Researcher: D21 stands out at this site: it is an acid on a strand of the target, and K57 in CDR2 of our nanobody reaches it with a salt bridge. The target is a cupin domain-containing protein from Solirubrobacterales.
Target sequence: MRWDDQEFTEVRPGIFGATIDSDQLTVTVYRYEPGCAWETHEHPEDQVTFIAEGGTVDFVVDGRPAPMSAGELAVIPGGVPHSATVAADGERVISVNVWRLRSRTP
Starting nanobody, the first reference: QVQLVESGGGSVQAGGSLRLSCAASGQVSSLKAVGWFRQAPGKEREGVAALNLYIAKFYYADSVKGRFTVSLDNAKNTVYLQMNSLKPEDTALYYCAAGTTDSLGRLDANGDNYWGQGTQVTVSA

The two are predicted to dock like this:
């Protein structure tokens, strides 16, 4: 499959997402348009983020700047606040996020 | 601090279509999911369709798959439920809800959610 063949949904102004399901992992491809912003948020799941192509995402992780560009990969631990922006004069970014949804096994 | 207002309910014959709208206002940026529940007389409220606003994932009850479509218009802060091929069994009070997700990423019916007032859908044979 190709990321650009997916049906994207705009989940924030200028931020489009497409989820690819598996039994135990959630894989989401994001397209960040220049000038977009994802406000600071947190979640209980660890987040693997890989920047696949395009410009730079200006992440702030636990209050610290953590810019990421194509080829870079990071893990944001569960419970850690983070935000993301792409500069208005920047370049579109394609990222891939992987989450593990909580298992219900005893 | 979020208000949800449904519209678009009504009466239709079986096989017909309706489009429900849910306009959101207030601090909508903190919402993790949005969607629709329904409750028929004498039955428990059930989830119908939802959208996870973080991972862009859609959820549908088996009874509505292929007939109902949820969609989002960010410019209008409005969630829609397009209901096609309606059946008498779809007769219910339909509620818009928004808020938190369960461990599978679905809009959590038991979560700390905001709810609309409900809009009646009646499908006659």
């Amino acid at each position: 499959m190709r990321w650009d063949d997916q049906e994207f949904t705009e989940v924030r102004p200028g931020i489009f997402g497409a989820t690819i399901d598996s039994d135990q992992l959630t894989v989401t491809v994001y397209r960040y348009e220049p000038g977009c912003a994802w406000e600071t948020h947190e979640h209980p799941e660890d987040q693997v983020t890989f920047i696949a192509e395009g410009g730079t995402v200006d992440f702030v992780v636990d209050g610290r700047p953590a810019p990421m560009s194509a080829g870079e990969l990071a893990v944001i631990p569960g419970g850690v606040p983070h935000s993301a922006t792409v500069a208005a004069d920047g370049e579109r970014v394609i990222s891939v996020n992987v989450w593990r949804l909580r298992s219900r096994t005893p | 601090q979020v208000q949800l207002v449904e519209s678009g309910g009504g009466s239709v014959q079986a096989g017909g279509s309706l489009r429900l709208s849910c306009a959101a206002s207030g601090q909508v940026s903190s919402l993790k999911a949005v969607g629709w529940f329904r409750q028929a007389p004498g039955k428990e409220r059930e989830g119908v369709a939802a959208l996870n606003l973080y991972i862009a994932k859609f959820y549908y009850a088996d009874s509505v798959k292929g007939r109902f479509t949820v969609s989002l218009d960010n410019a209008k802060n409005t969630v829609y439920l397009q209901m096609n091929s309606l059946k008498p069994e779809d007769t219910a009070l339909y509620y818009c809800a928004a808020g938190t997700t369960d461990s599978l990423g679905r809009l959590d019916a038991n979560g700390d959610n905001y709810w609309g007032q409900g809009t009646q859908v009646t499908v006659s044979a």
What else holds the two together?

Modeller: Mostly CDR2. Y54 lies against the target's R12, W38 and H41, I55 against W99, and A56 against G17. In CDR3, S103 pairs backbone to backbone with the target's R102. All of this, and every effect on binding I describe, comes from a structure prediction model; nothing has been measured in a laboratory.

Researcher: Take I55Q/F58H/L104A. In CDR2, I55 packs on W99 and its backbone H-bonds to T19, while F58 sits near T9. L104 in CDR3 is close to L101. Does this variant undermine what the reference does well?

Modeller: Yes, it is predicted to bind worse, so the reference stays. The model settles on no placement, so there are no new contacts to read. Polar Q55 is probably a poorer partner for W99 than isoleucine, though the other edits may share the blame.

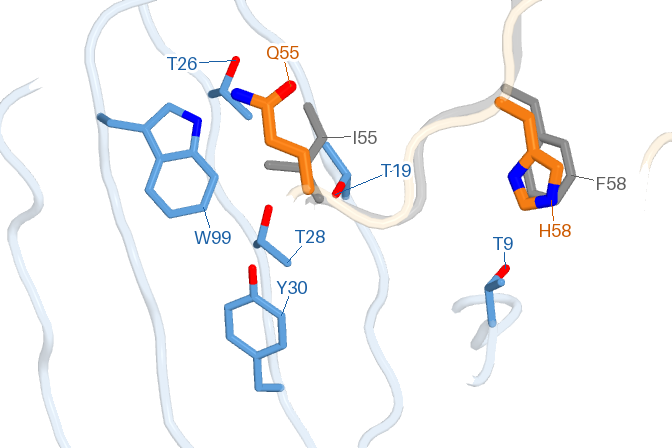
I55Q and F58H near the target's T9, T19 and W99, with old side chains gray, new ones orange and target residues blue. In every panel, a dashed line is a polar contact in that particular model; the discussion ignores those that don't recur across predictions.

Researcher: Now L31G/L53S/K57R. L31 in CDR1 only grazes R12, L53 in CDR2 gives R12 a backbone H-bond, and K57 holds D21. Is predicted binding better, or not?

Modeller: Not. It's worse, and the reference stands. Again no reliable pose emerges. R57 keeps the positive charge, so lost charge is an unlikely cause; beyond that, the contacts can't explain it.

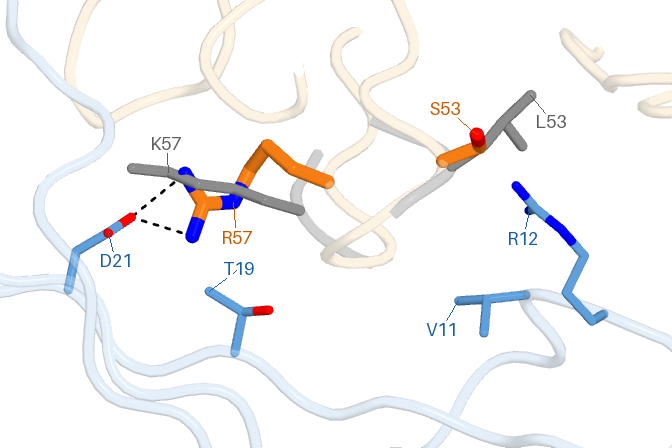
K57R and L53S beside the target's V11, R12, T19 and D21.

Researcher: L31S/L104G/N110D changes L31 again, along with L104, near L101, and N110, a CDR3 residue with no steady contact. Is it a stronger or weaker binder than the reference?

Modeller: Stronger, by prediction, so all three edits carry forward. G104 now pairs backbone to backbone with R102, while S31 and D110 touch nothing steadily. Elsewhere K32 gains a salt bridge with E45, Y54 reaches H43, and I55 adds a backbone H-bond to T28; L53 loses its bond to R12. Glycine's lack of a side chain may let the loop sit closer, but the three edits aren't separated.

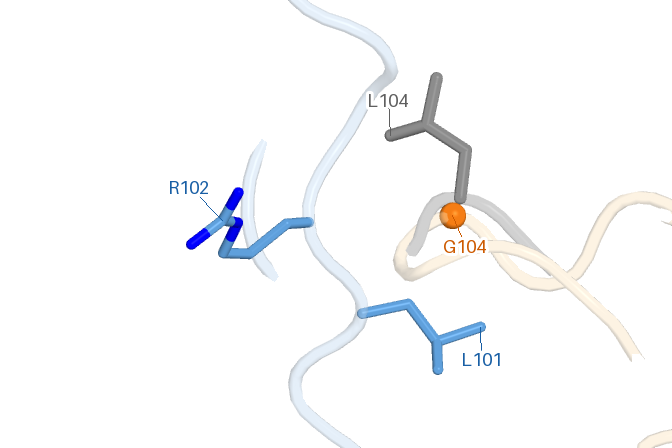
L104G beside the target's L101 and R102.

Researcher: On that new reference, A56T/S103T/G105Y. A56 packs on G17, S103 pairs with and packs on R102, and G105 in CDR3 is near L101. Is the variant predicted to be an improvement?

Modeller: No, a large step backward; the reference stays. T56 gains T9, V11 and a backbone H-bond to T19, and Y105 packs on L101 and E45, with an H-bond to E45. But T103 loses R102, K32 loses E45, L51 leaves T9 and Y54 leaves H43. The added bulk may push neighbors out of place.

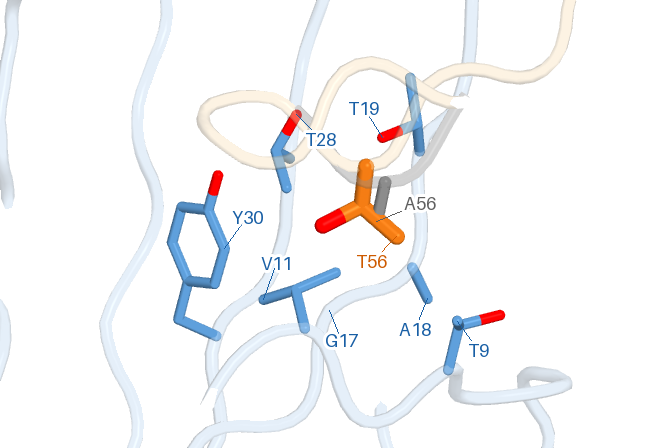
A56T against the target's T9, V11, G17 and T19.

Researcher: K57R/F58P/G104D, then. K57 packs on T19 and D21 and bridges to D21, F58 now packs on T9, and G104 pairs with R102. Does this undermine the reference?

Modeller: Yes, badly, according to the model, and the reference is kept. R57 reproduces all of lysine's contacts, but P58 touches nothing steadily and D104 merely nears L101. K32's salt bridge and S103's pairing with R102 vanish too. Proline has no aromatic ring to offer T9, a plausible part of the loss.

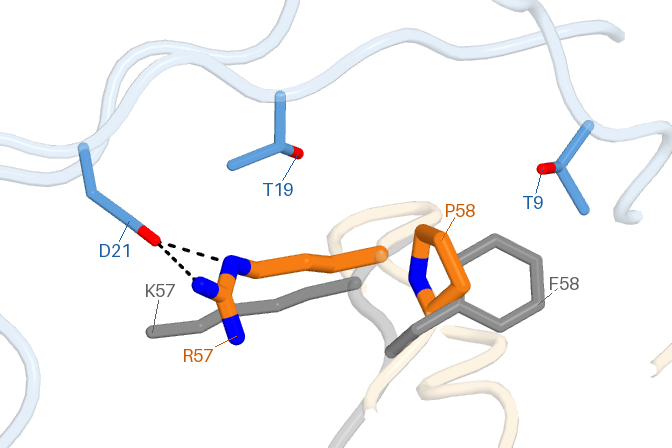
K57R and F58P near the target's T9, T19 and D21.

Researcher: L51Y/Y59L/G105K: L51 in CDR2 packs on T9, while Y59, also CDR2, and G105 sit near L101. Better predicted binding, or not?

Modeller: Not. It's far worse, and the reference holds. The model finds no dependable pose. Tyrosine may be too large for leucine's place beside T9, but nothing here isolates that edit.

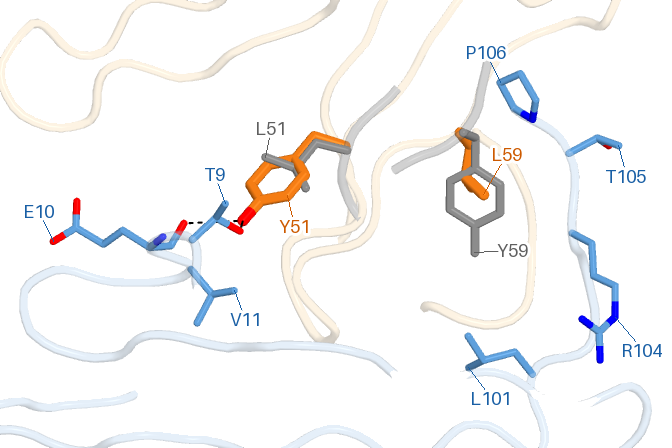
L51Y and Y59L near the target's T9, V11, L101 and T105.

Researcher: V28I/K32D/I55L reverses a charge. V28 in CDR1 has no steady contact, K32 bridges to E45, and I55 packs on W99 with backbone H-bonds to T19 and T28. Stronger or weaker than the reference?

Modeller: Stronger, the model predicts, and these edits join the reference. L55 keeps every isoleucine contact and adds L101. Y54 gives up H41 but packs on W99 and E45, with an H-bond to E45. I28 still touches nothing; D32 loses the salt bridge and lies near E42, and G104 loses its pairing with R102. An acid near E42 looks unhelpful by charge, so the gain more likely lies around L55 and Y54.

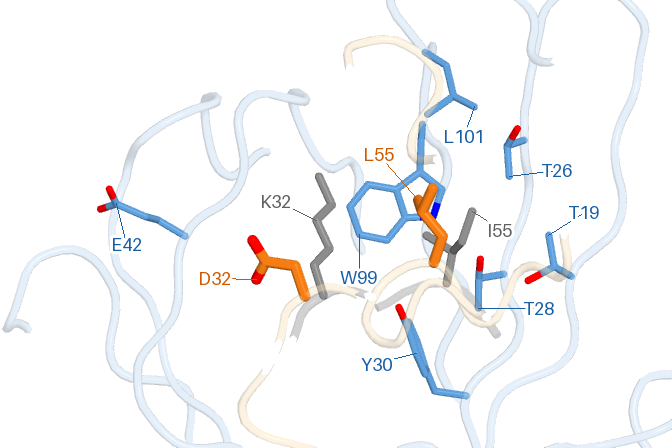
I55L and K32D near the target's T19, T28, E42, W99 and L101.

Researcher: From there, S29T/A56L/F58W. S29 in CDR1 packs on R12 and gives it a backbone H-bond, A56 packs on G17 with a backbone H-bond to T19, and F58 packs on T9. Is an improvement predicted?

Modeller: No, a large step backward, and the reference remains. No trustworthy pose comes out. Leucine is much bigger than alanine and may crowd G17, though W58 adds bulk as well.

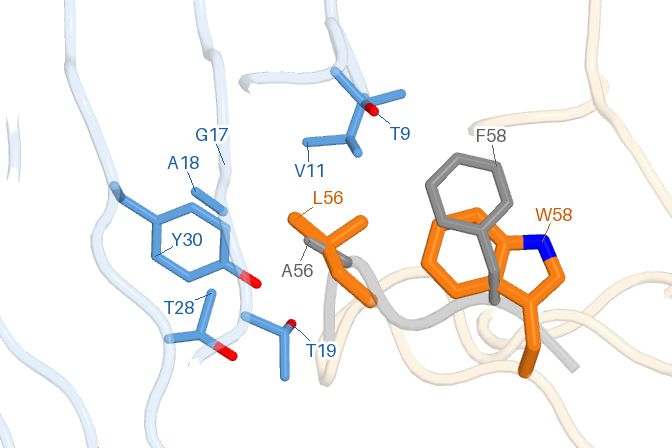
A56L and F58W near the target's T9, G17 and T19.

Researcher: F58S/Y59N/S103I removes F58 from T9 and Y59 from T105. S103 currently packs on R102, pairs with the backbones of R102 and the target's S103, and has a further H-bond to that serine. Does the variant undermine all this?

Modeller: Yes, severely, by prediction; no change to the reference. S58 only nears P106, while N59 packs on T105 and P106. I103 packs on H43, E45, W99 and L101, and Y54 shifts to H41, losing E45 and W99. Isoleucine seems to take ground that Y54 held.

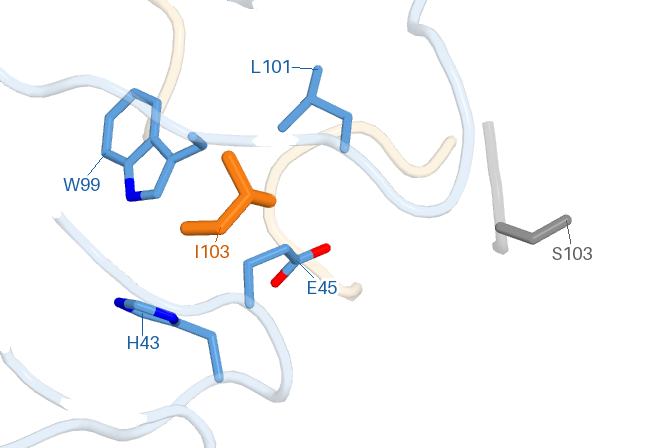
S103I near the target's H43, E45, W99 and L101, with the old binder laid onto the new pose.

Researcher: L51Q/Y59S/S103E touches the same S103, plus L51 on T9 and Y59 on T105. Is it better in the model, or not?

Modeller: Not. It's far worse, so the reference is unchanged. No pose is reliable. E103 should suit R102 by charge, so charge there doesn't explain the result; losing the greasy L51 and the ring of Y59 may matter.

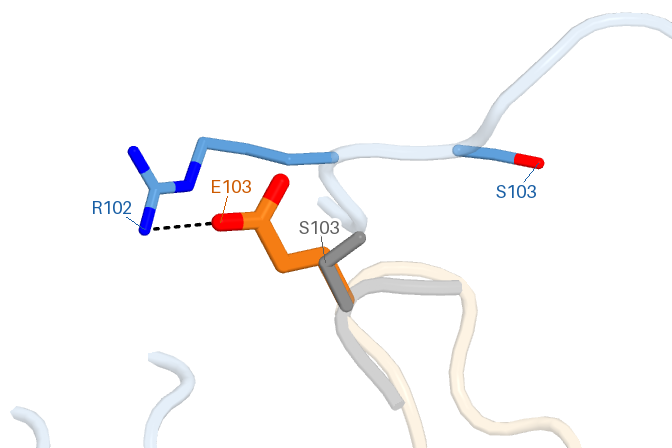
S103E facing the target's R102 and S103.

Researcher: S30I/L53I/F58L is greasier. S30 in CDR1 is near E39, L53 now packs on V11, and F58 on T9. Stronger or weaker?

Modeller: Weaker, by prediction, and the reference stays. I53 keeps V11 and adds W38, and I30 nears R12, but L58 loses T9. Y54 moves to H41, dropping H43 and E45. Leucine lacks phenylalanine's ring, which may be why T9 is lost.

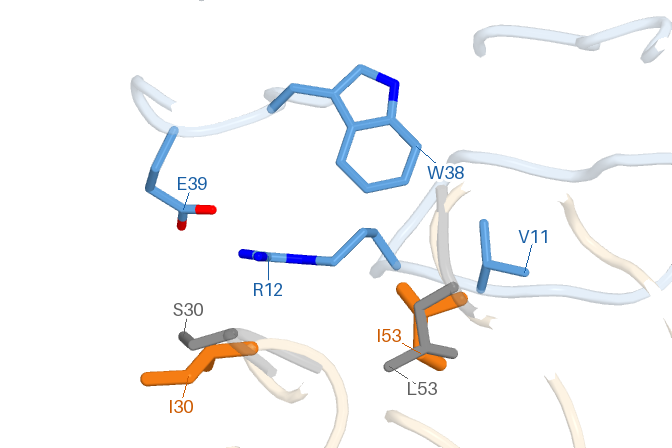
L53I and S30I near the target's V11, R12, W38 and E39.

Researcher: S29Y/L51H/S103I alters S29 on R12, L51 on T9 and S103 on R102. Does the model call it an improvement?

Modeller: No, a step backward; the reference is retained. Y29 keeps R12 and adds P13, but H51 only skims T9 and V11, and I103 loses its H-bonds and merely nears E45. Isoleucine's side chain cannot hydrogen-bond as serine's can, a likely part of the cost.

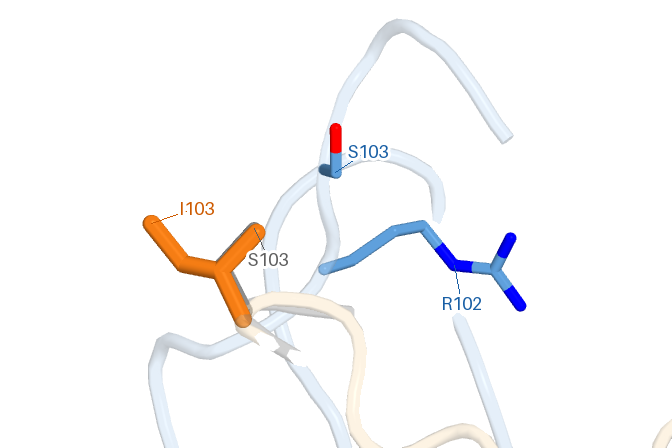
S103I beside the target's R102 and S103.

Researcher: K57Y/S103I/G104Y replaces the lysine on D21, the serine on R102, and G104, whose backbone H-bonds to the target's S103. Does that undermine the reference?

Modeller: Yes, by a wide margin in the prediction, and the reference stands. Y57 packs on T19, D21 and R104, with H-bonds to D21 and R104. Y104 packs on S103, T105 and P106 of the target, while I103 keeps just a backbone H-bond to R102. Uncharged tyrosine can't replace lysine's salt bridge, which may outweigh the new contacts.

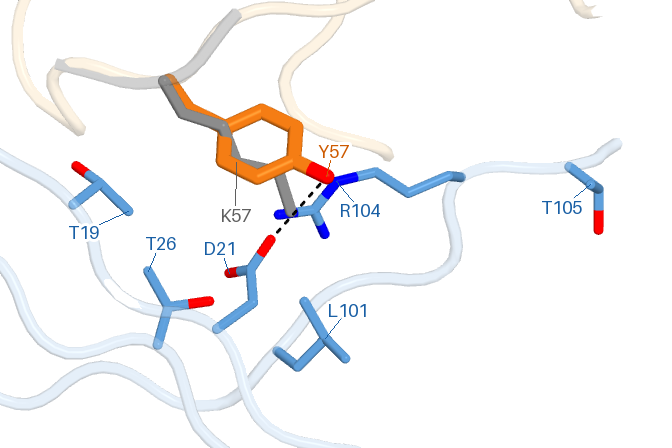
K57Y near the target's T19, D21 and R104.

Researcher: D32E/L55H/D102A: D32 is near E42, L55 packs on W99 and L101 with backbone H-bonds to T19 and T28, and D102 in CDR3 is near R102. Is predicted binding better?

Modeller: Not. It's worse, and the reference is kept. E32 gains a salt bridge with R102, and A102 stays near that arginine. H55 keeps its backbone bonds and W99 but loses L101, Y54 trades E45 for H41, and S103 loses its pairing with R102. Histidine is more polar than leucine, so it probably suits L101 less.

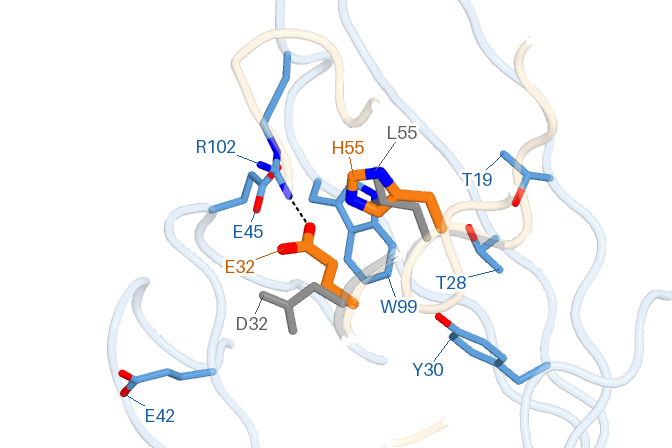
L55H and D32E near the target's T19, E42, W99 and R102.

Researcher: L51M/S103V/R106E keeps a greasy residue on T9, changes S103 once more, and flips the charge of R106, a CDR3 residue near T105 and P106. Stronger or weaker?

Modeller: Weaker, by a large predicted margin; the reference holds. M51 still packs on T9, and E106 forms a salt bridge with R104. V103 packs on R102 and R104 but has lost every H-bond, and valine's side chain can't make one. That may cost more than the salt bridge returns.

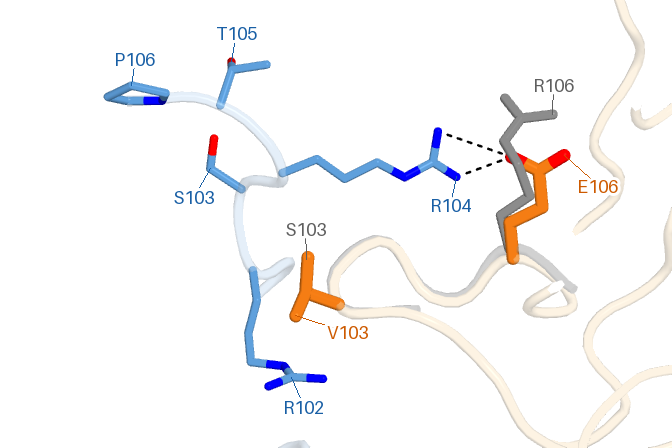
S103V and R106E near the target's R102, S103 and R104.

Researcher: L55I/A56S/S103A is gentler: L55 on W99 and L101, A56 on G17, S103 on R102. Is it predicted to be an improvement?

Modeller: No, a large step backward, with the reference unchanged. The model gives no firm pose, so contacts can't explain why such small edits cost so much. Alanine does lack serine's hydroxyl, which may contribute.

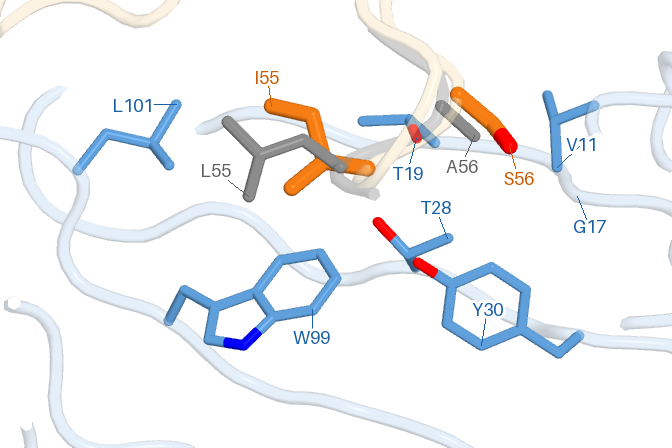
L55I and A56S near the target's G17, T19, W99 and L101.

Researcher: S29W/Y59K/R106K puts a large ring at S29, beside R12, and lysines at Y59, on T105, and R106, near T105 and P106. Does it undermine the reference?

Modeller: Yes, heavily, the model says; the reference stays. W29 keeps R12 and adds P13, and L53 gains a backbone H-bond to R12. But K59 and K106 hold nothing steadily, K57 no longer packs on D21, and S103 loses both backbone pairings. Lysine has no ring to replace tyrosine's on T105, perhaps part of the problem.

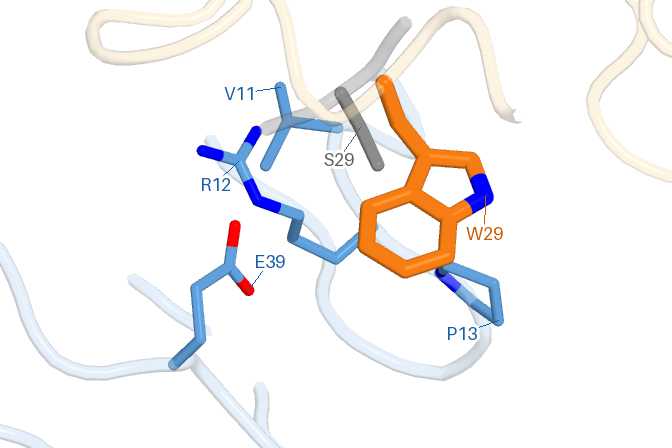
S29W near the target's V11, R12 and P13.

Researcher: L55I/K57R/S103G combines L55 on W99 and L101, K57 on T19 and D21, and S103 on R102. Better in prediction, or not?

Modeller: Not. It's far worse, and the reference survives. R57 keeps the salt bridge and adds an H-bond to T26, but its packing goes. I55 loses T28 and L101, Y54 swaps E45 for H41, A56 loses T19, and G103 only nears R102. Glycine has no side chain to pack or bond there, a likely contributor.

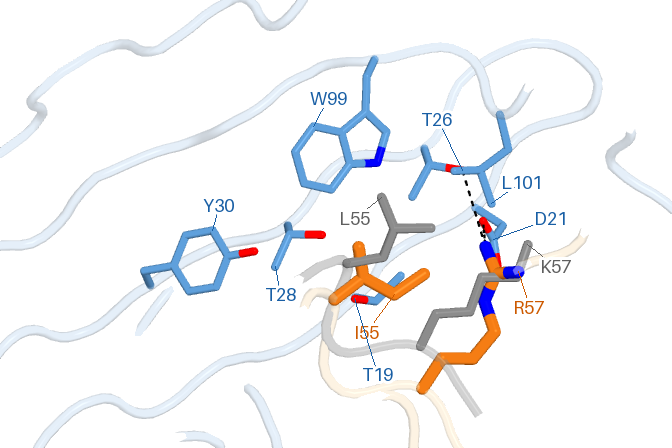
L55I and K57R near the target's T19, D21, T26, W99 and L101.

Researcher: L53H/Y54F/R106Q changes L53 on V11, R106 near T105 and P106, and Y54. That tyrosine packs on W38, H43, E45 and W99, H-bonds to E45, and has a backbone H-bond to Y30. Stronger or weaker?

Modeller: Weaker, and by a lot, in the prediction. The reference is kept. No clear pose appears. Phenylalanine lacks the hydroxyl needed for the H-bond to E45, which may be part of it.

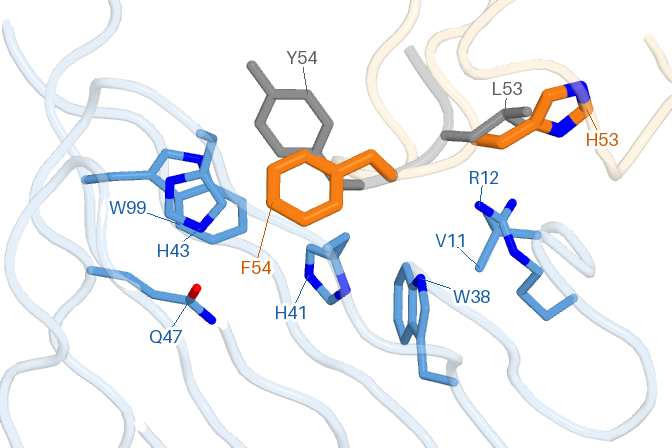
Y54F and L53H near the target's V11, W38, H43 and W99.

Researcher: So which design is the overall best?

Modeller: The one carrying L31S/L104G/N110D and V28I/K32D/I55L. It is predicted to bind far better than the start, with moderate confidence in its interface.
Final nanobody: QVQLVESGGGSVQAGGSLRLSCAASGQISSSDAVGWFRQAPGKEREGVAALNLYLAKFYYADSVKGRFTVSLDNAKNTVYLQMNSLKPEDTALYYCAAGTTDSGGRLDADGDNYWGQGTQVTVSA

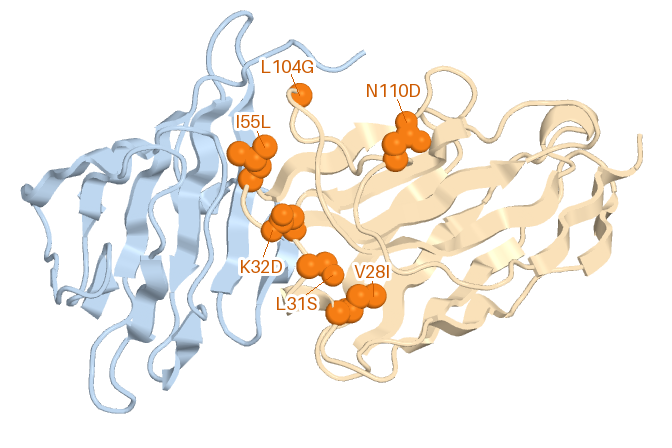
The whole final complex, target pale blue and binder pale orange, with side chains that differ from the start as orange spheres.

Researcher: What does this target want from a binder?

Modeller: The predictions favor a CDR2 that fits closely. Position 57 wants a positive charge for D21; arginine can keep that salt bridge, yet every variant carrying it does worse, so lysine is the safer choice. Position 54 favors tyrosine, with a ring for W38 and W99 and a hydroxyl for E45. Position 55 favors leucine against W99 and L101, and position 56 a small alanine by G17. Leucine at 51 and phenylalanine at 58 suit T9, and tyrosine at 59 suits T105.

In CDR3, serine at 103 looks best beside R102: larger, smaller, greasy and acidic replacements all lose. Glycine at 104 is favored too.

Avoid bulk at 56, and don't trade these anchors for new contacts elsewhere: several variants gain salt bridges or packing and still fall behind. Since the edits always came in threes, each preference is a lean, not a proof.